# Fitting a nanobody to an archaeal peptidyl-tRNA hydrolase

The target was an archaeal peptidyl-tRNA hydrolase, an enzyme that releases peptides from tRNA. The site spanned two helices, strand segments and adjoining loops.

Target sequence: MYEQVIIIRNDLKMGKGKIAAQASHAAIQAFLHAEKICPDVVKKWMNEGQKKVVLKVNSESELLEVFKNANIEGLPVGLIRDAGRTQIASGTLTAVGIGPEKEEKISKITKDLKLL

Starting nanobody sequence: QVQLQESGGGLVQAGGSLRLSCAASERFVVFPSMGWFRQAPGREREFLAQISWSGDNIYYAESVKDRTTISRDNAKNTVYLEMNNLNADDTGIYFCAASFLLDRVRESDYDYWGQGTQVTVSS

Numbering ran sequentially along each chain, without an antibody numbering scheme. All structures and binding effects here were computed, and only experiments could confirm them.

The binder's CDR1 loop lay along the target strand carrying L79 to R81, while CDR3 met the helices bearing H33 and N71. Each mutant was built from and compared with the baseline, the best design so far. Mutated positions always belonged to the binder.

## The strand edge and neighboring helices

The first mutant changed F to W at position 28 and L to F at position 101. F28 had rested against target H25 and I80, and L101 against target H33 and N71. Predicted binding was essentially unchanged. W28 added a hydrogen bond to H25 and F101 reached target I37 and G74, so larger rings fitted without evident benefit.

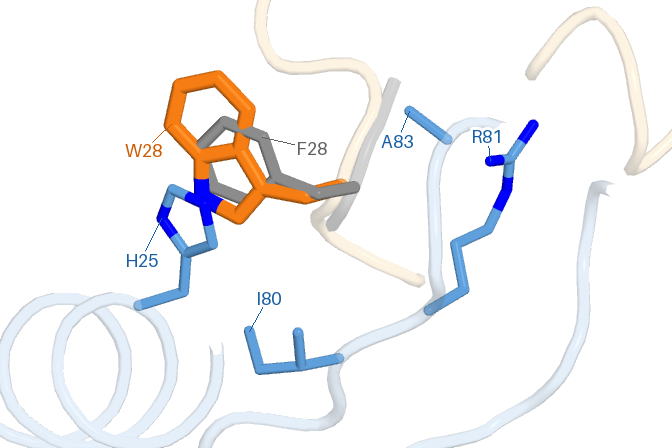
F to W at position 28 near target H25, I80 and R81, with the old side chain gray, the new one orange and target residues blue. These views use one predicted model apiece and draw its polar contacts as dashes; some don't hold up in repeat predictions, and the text doesn't count them.

Next came V to D at position 30 and Y to I at position 112. V30 had paired its backbone with target L79 and packed against L79 and R81; Y112 had only grazed target Q29 and L32. A large predicted loss followed, with no reliable binding pose. Placing a charge against leucine was plausibly costly, though the other mutation could have contributed.

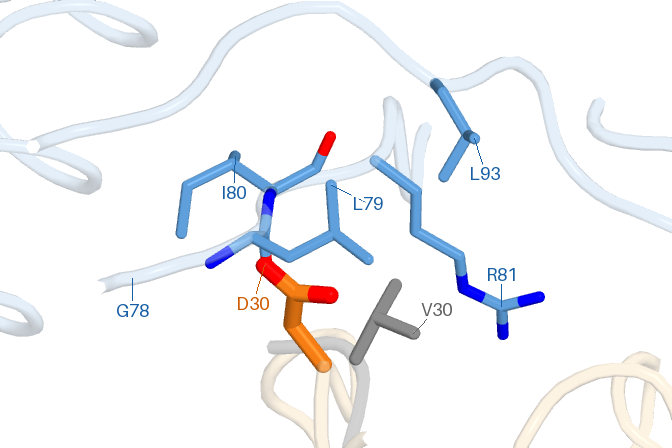
V to D at position 30, overlaid on the baseline pose beside target L79, R81 and L93.

Another mutant combined L to Y at position 101, which touched target H33 and N71, with D to S at position 111, which held target K36 through packing and a backbone hydrogen bond. The prediction held level. Y101 hydrogen-bonded to H33 but left N71, and S111 kept only the packing, so the changes may have canceled.

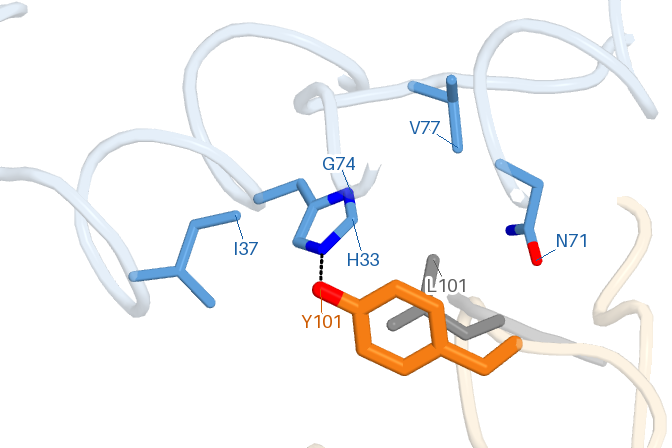
L to Y at position 101 among target H33, N71 and V77.

V to Y at position 29 and V to Q at position 30 replaced the valines lying against target Q29 and the L79 strand, respectively. The predicted loss was large, and the complex could not be modelled convincingly. Valine favors extended backbones, and larger, more polar replacements may have disturbed the strand pairing.

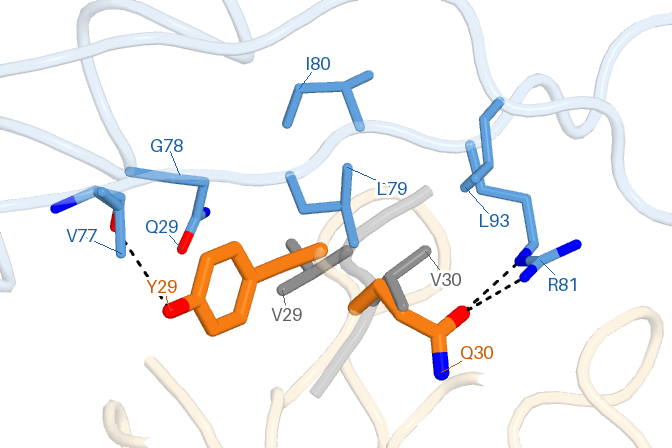
V to Y at position 29 and V to Q at position 30 near target Q29, L79 and R81.

V to I at position 30, against target L79 and R81, was paired with D to L at position 111, against target K36. This gave a predicted loss and an uncertain pose. Isoleucine adds just one carbon, so either the fit was tight or a hydrophobic residue suited the lysine's surroundings poorly.

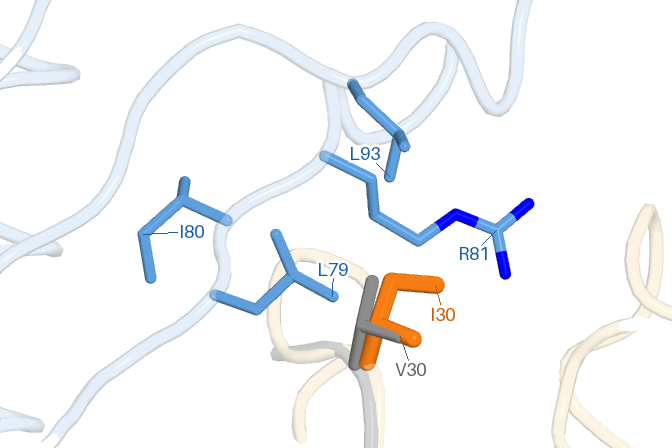
V to I at position 30 beside target L79, R81 and L93.

Two rings were then replaced: F to N at position 28, against target H25 and I80, and F to L at position 100, against target Q29 and H33. Neither a gain nor a loss was predicted. N28 hydrogen-bonded to H25 and the backbone of target R81, perhaps compensating for lost I80 packing, while L100 retained H33. Neither ring appeared essential here.

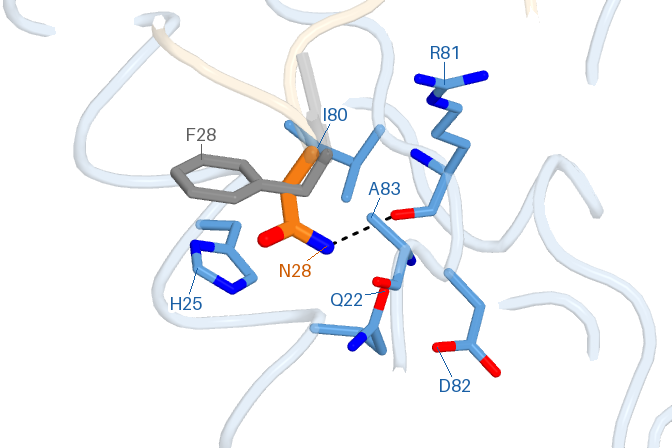
F to N at position 28 near target H25, I80 and R81.

## CDR3 between the helices

L to Y at position 101 returned, now with L to M at position 102. The leucines had touched target H33 and N71, and target F67 and N71, respectively. The result was a predicted gain, and both mutations entered the baseline. Y101 kept the old contacts, reached target G74 and V77, and hydrogen-bonded to the backbone of target G74 and L75. M102 added a backbone hydrogen bond to N71. Since Y101 had brought no gain alongside S111, its context probably mattered, with flexible methionine perhaps letting the loop settle.

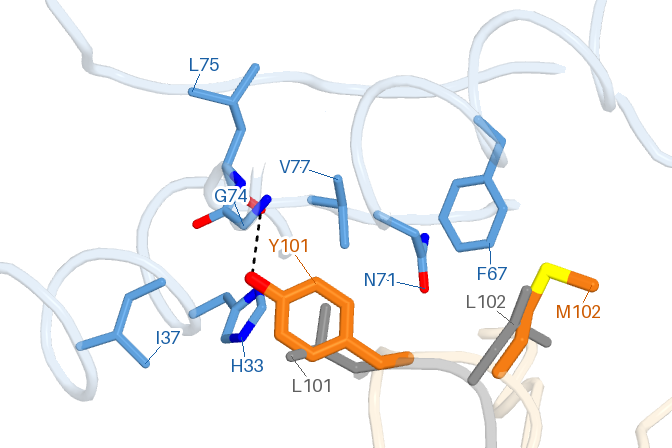
L to Y at position 101 and L to M at position 102 near target F67, N71, G74 and L75.

The following mutant carried F to L at position 100, which sat on target H33, and D to E at position 109, which had no persistent partner. It produced a predicted gain and became the baseline. L100 still touched H33 and E109 remained free, but their neighbors engaged: M102 with target K68, and D111 and Y112 through hydrogen bonds to target H33 and Q29. The smaller leucine may have let CDR3 reseat, although neither mutation was tested alone.

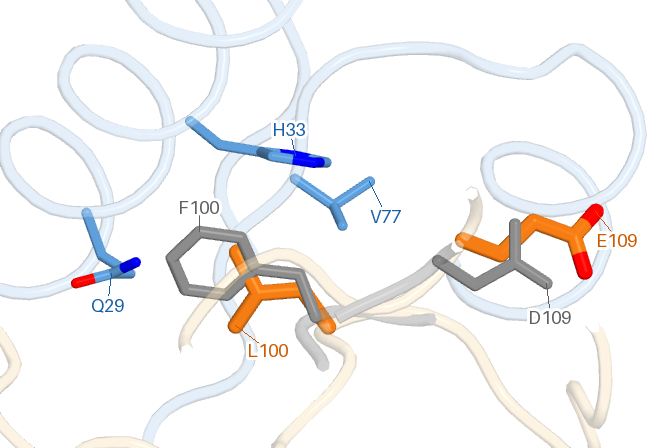
F to L at position 100 and D to E at position 109, with target Q29, H33 and V77.

F to T at position 28, against target H25, accompanied M to L at position 102, against target F67 and K68. The model returned a large predicted loss. T28 preserved the existing contacts, but L102 no longer reached K68, and D111 lost its bond to target H33. Branched leucine may have fitted this loop arrangement less well than methionine.

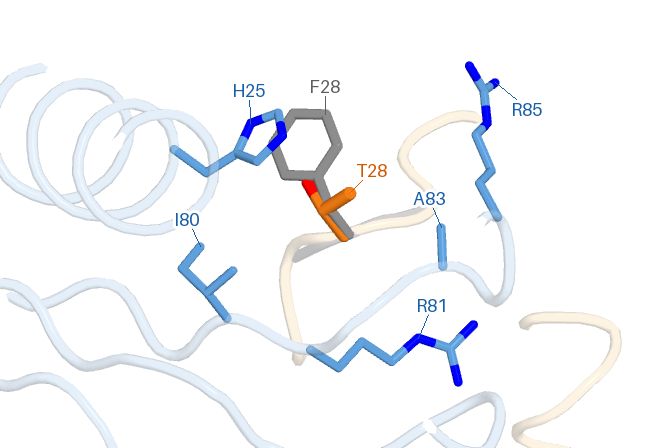
F to T at position 28 near target H25 and R81.

L to M at position 100 and D to R at position 111 altered residues that met target H33, by packing and hydrogen bonding respectively. The predicted loss was large, leaving no dependable pose. Putting a positive charge near target K36 was a plausible cause, but methionine's share was unknown.

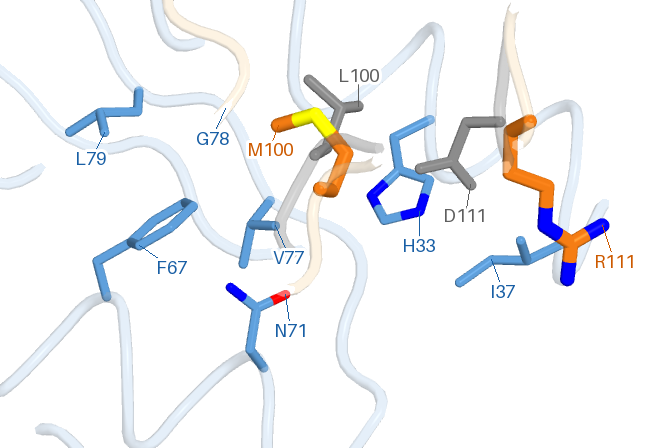
L to M at position 100 and D to R at position 111 near target H33, I37 and F67.

F to T at position 28, on target H25, was next combined with L to F at position 100, on target H33. A large loss was predicted, with no credible placement of the binder. Earlier baselines had accommodated F100, which cast some suspicion on threonine.

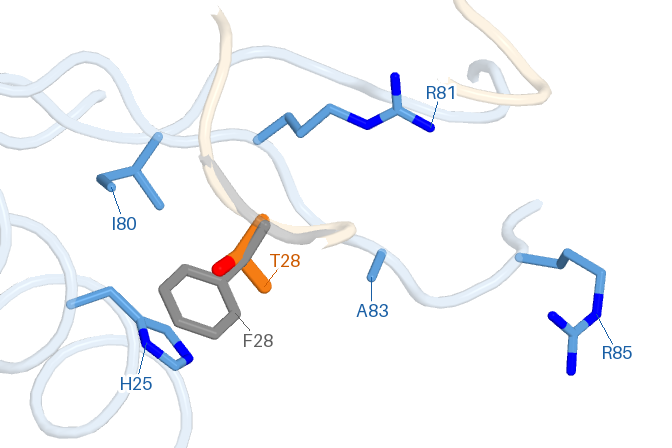
F to T at position 28 beside target H25, I80 and R81.

## Around target R81 and across to CDR3

R to F at position 27 came with S to T at position 33. R27 had bonded through its backbone to target R81, while binder S33 had no lasting contact. A predicted gain carried both into the baseline. F27 kept the bond and packed against R81 and target A83, binder N77 gained a hydrogen bond to R81, and T33 stayed unengaged. An aromatic ring probably suited the target arginine better than another positive charge, though T33 could have helped indirectly.

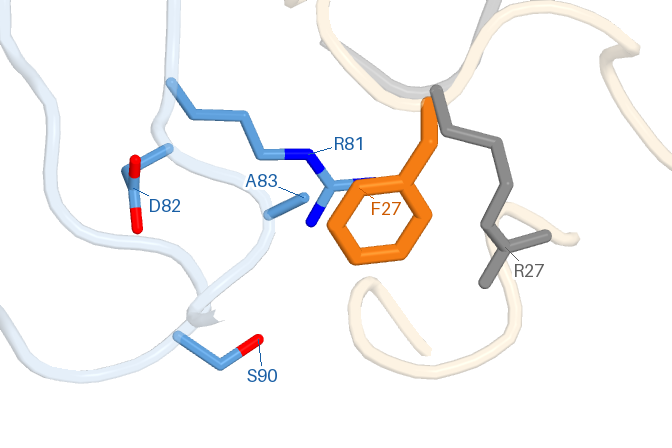
R to F at position 27 near target R81, D82 and A83.

On this baseline, F to T at position 28 and M to L at position 102 were repeated, replacing the partners of target H25 and of target F67 and K68. There was a predicted loss, milder than before. T28 again kept its contacts, whereas L102 lost its packing on both helix residues. This pointed toward position 102, without separating the mutations.

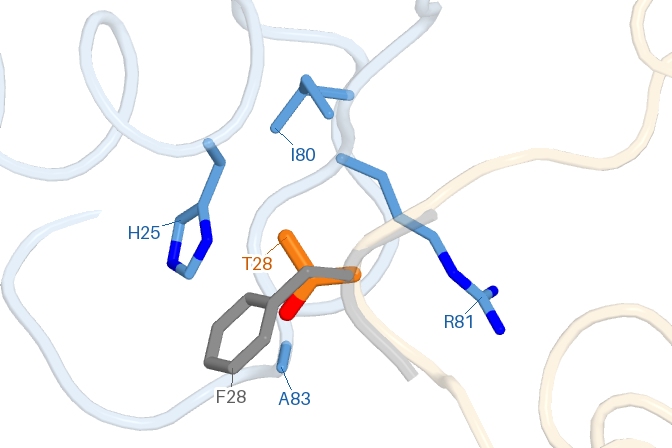
F to T at position 28 with target H25, R81 and A83.

Two reversions followed: F to R at position 27, against target R81 and A83, and L to F at position 100, against target H33. Together they caused a large predicted loss. R27 kept only its backbone bond, and binder N77 released R81. F100 spread onto target F67 and V77, while Y101 lost H33 and its bond to target G74. Renewed repulsion between arginines plausibly contributed.

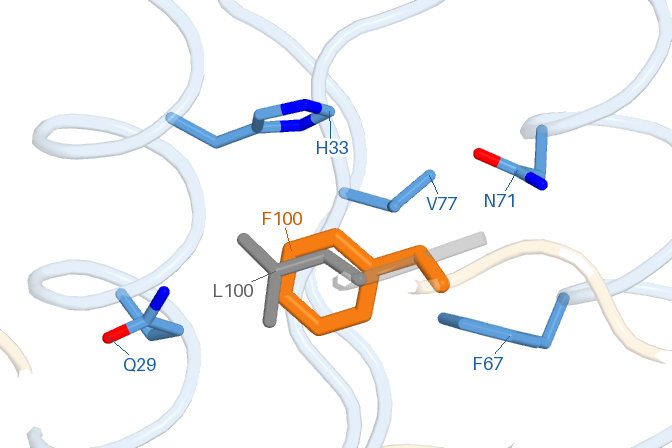
L to F at position 100 among target H33, F67 and V77.

V to L at position 29 and V to G at position 30 replaced the contacts with target Q29 and with target L79, I80, R81 and L93, respectively. The outcome was a large predicted loss without a trustworthy pose. Glycine removes side-chain packing and loosens the backbone, either of which could have undermined the strand pairing.

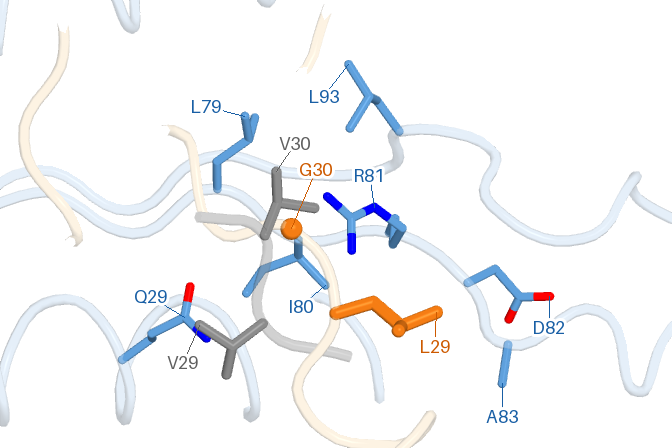
V to L at position 29 and V to G at position 30 near target Q29, L79 and L93.

L to F at position 100, on target H33, was joined by Y to P at position 101, whose tyrosine bonded to the backbone of target G74 and L75. The predicted loss was large. F100 made broad contacts, but P101 merely brushed target N71. Proline lacks tyrosine's reach and hydroxyl, which probably outweighed the added packing.

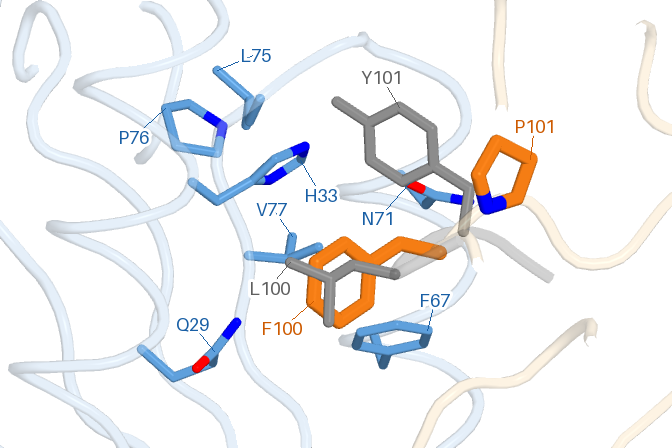
L to F at position 100 and Y to P at position 101 near target H33, N71 and L75.

P to E at position 32 and Y to S at position 101 removed the rings touching target F67 and the target G74 loop, respectively. No convincing complex emerged, and the predicted loss was large. Glutamate beside a hydrophobic ring and a serine too short to reach the loop were both plausible liabilities.

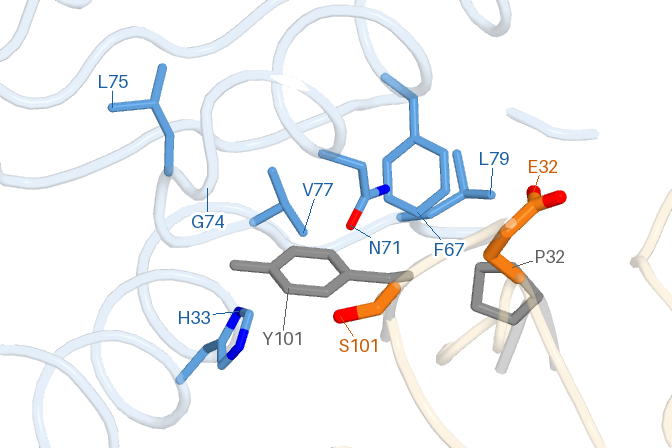
P to E at position 32 and Y to S at position 101 near target F67, G74 and L75.

D to N at position 111 and Y to R at position 112 replaced residues hydrogen-bonded to target H33 and Q29, respectively; Y112 had also leaned on target K36. This brought a large predicted loss. N111 held no stable contact, and R112 sat close to K36. Removing a negative charge while adding a positive one probably made that lysine an unfavorable neighbor.

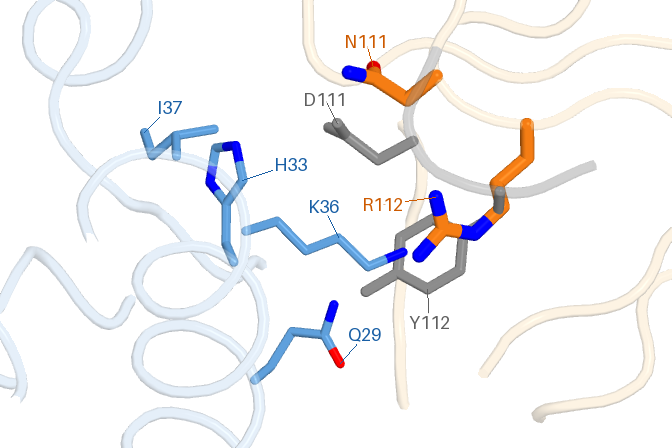
D to N at position 111 and Y to R at position 112 near target Q29, H33 and K36.

F to Y at position 28, on target H25, was tested with L to F at position 100, on target H33. Predicted binding stayed about the same, so the baseline stood. Y28 also reached target A83, and F100 gained target F67 and V77 while Y101 lost H33 and G74, apparently an even trade. Tolerance of F100 here suggested that its partner mutations mattered in the earlier losses.

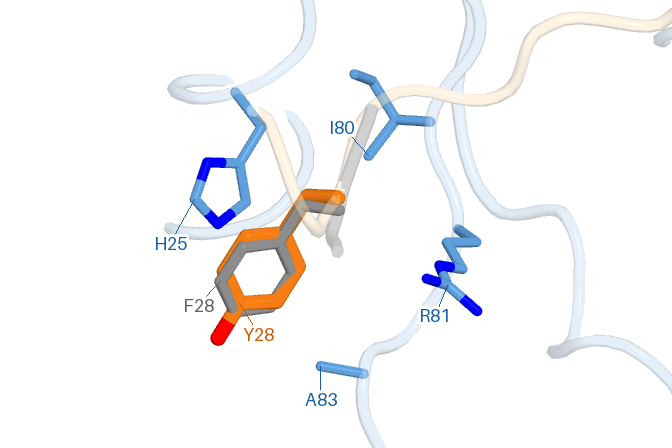
F to Y at position 28 near target H25, R81 and A83.

## The whole interface

The best design carried F27, T33, L100, Y101, M102 and E109. It showed a large predicted gain over the start, with moderate confidence in the modelled interface.

Final sequence: QVQLQESGGGLVQAGGSLRLSCAASEFFVVFPTMGWFRQAPGREREFLAQISWSGDNIYYAESVKDRTTISRDNAKNTVYLEMNNLNADDTGIYFCAASLYMDRVRESEYDYWGQGTQVTVSS

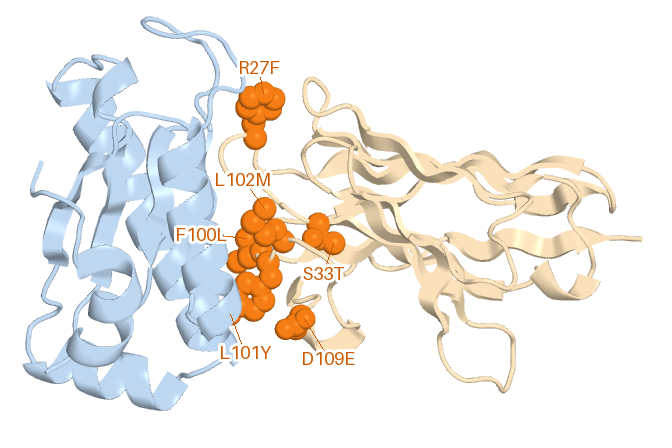
The final complex, with the target pale blue, the binder pale orange and side chains differing from the start as orange spheres.

Along the target strand, the predictions favored backbone pairing from binder positions 28 and 30, with compact valines at 29 and 30 and an aromatic ring at 27 against target R81. Position 28 accepted W, N or Y, but every mutant containing T there lost ground.

At the helices, they favored Y101 reaching the backbone of target G74 and L75, flexible M102 against target F67 and K68, and L or sometimes F at 100. Binder P32 supplied nonpolar packing, while D111 and Y112 supplied hydrogen bonds to target H33 and Q29.

Because mutations came in pairs, these preferences remained inferences. The predictions argued against replacing binder V30, shortening Y101, or placing positive charges beside target R81 and K36.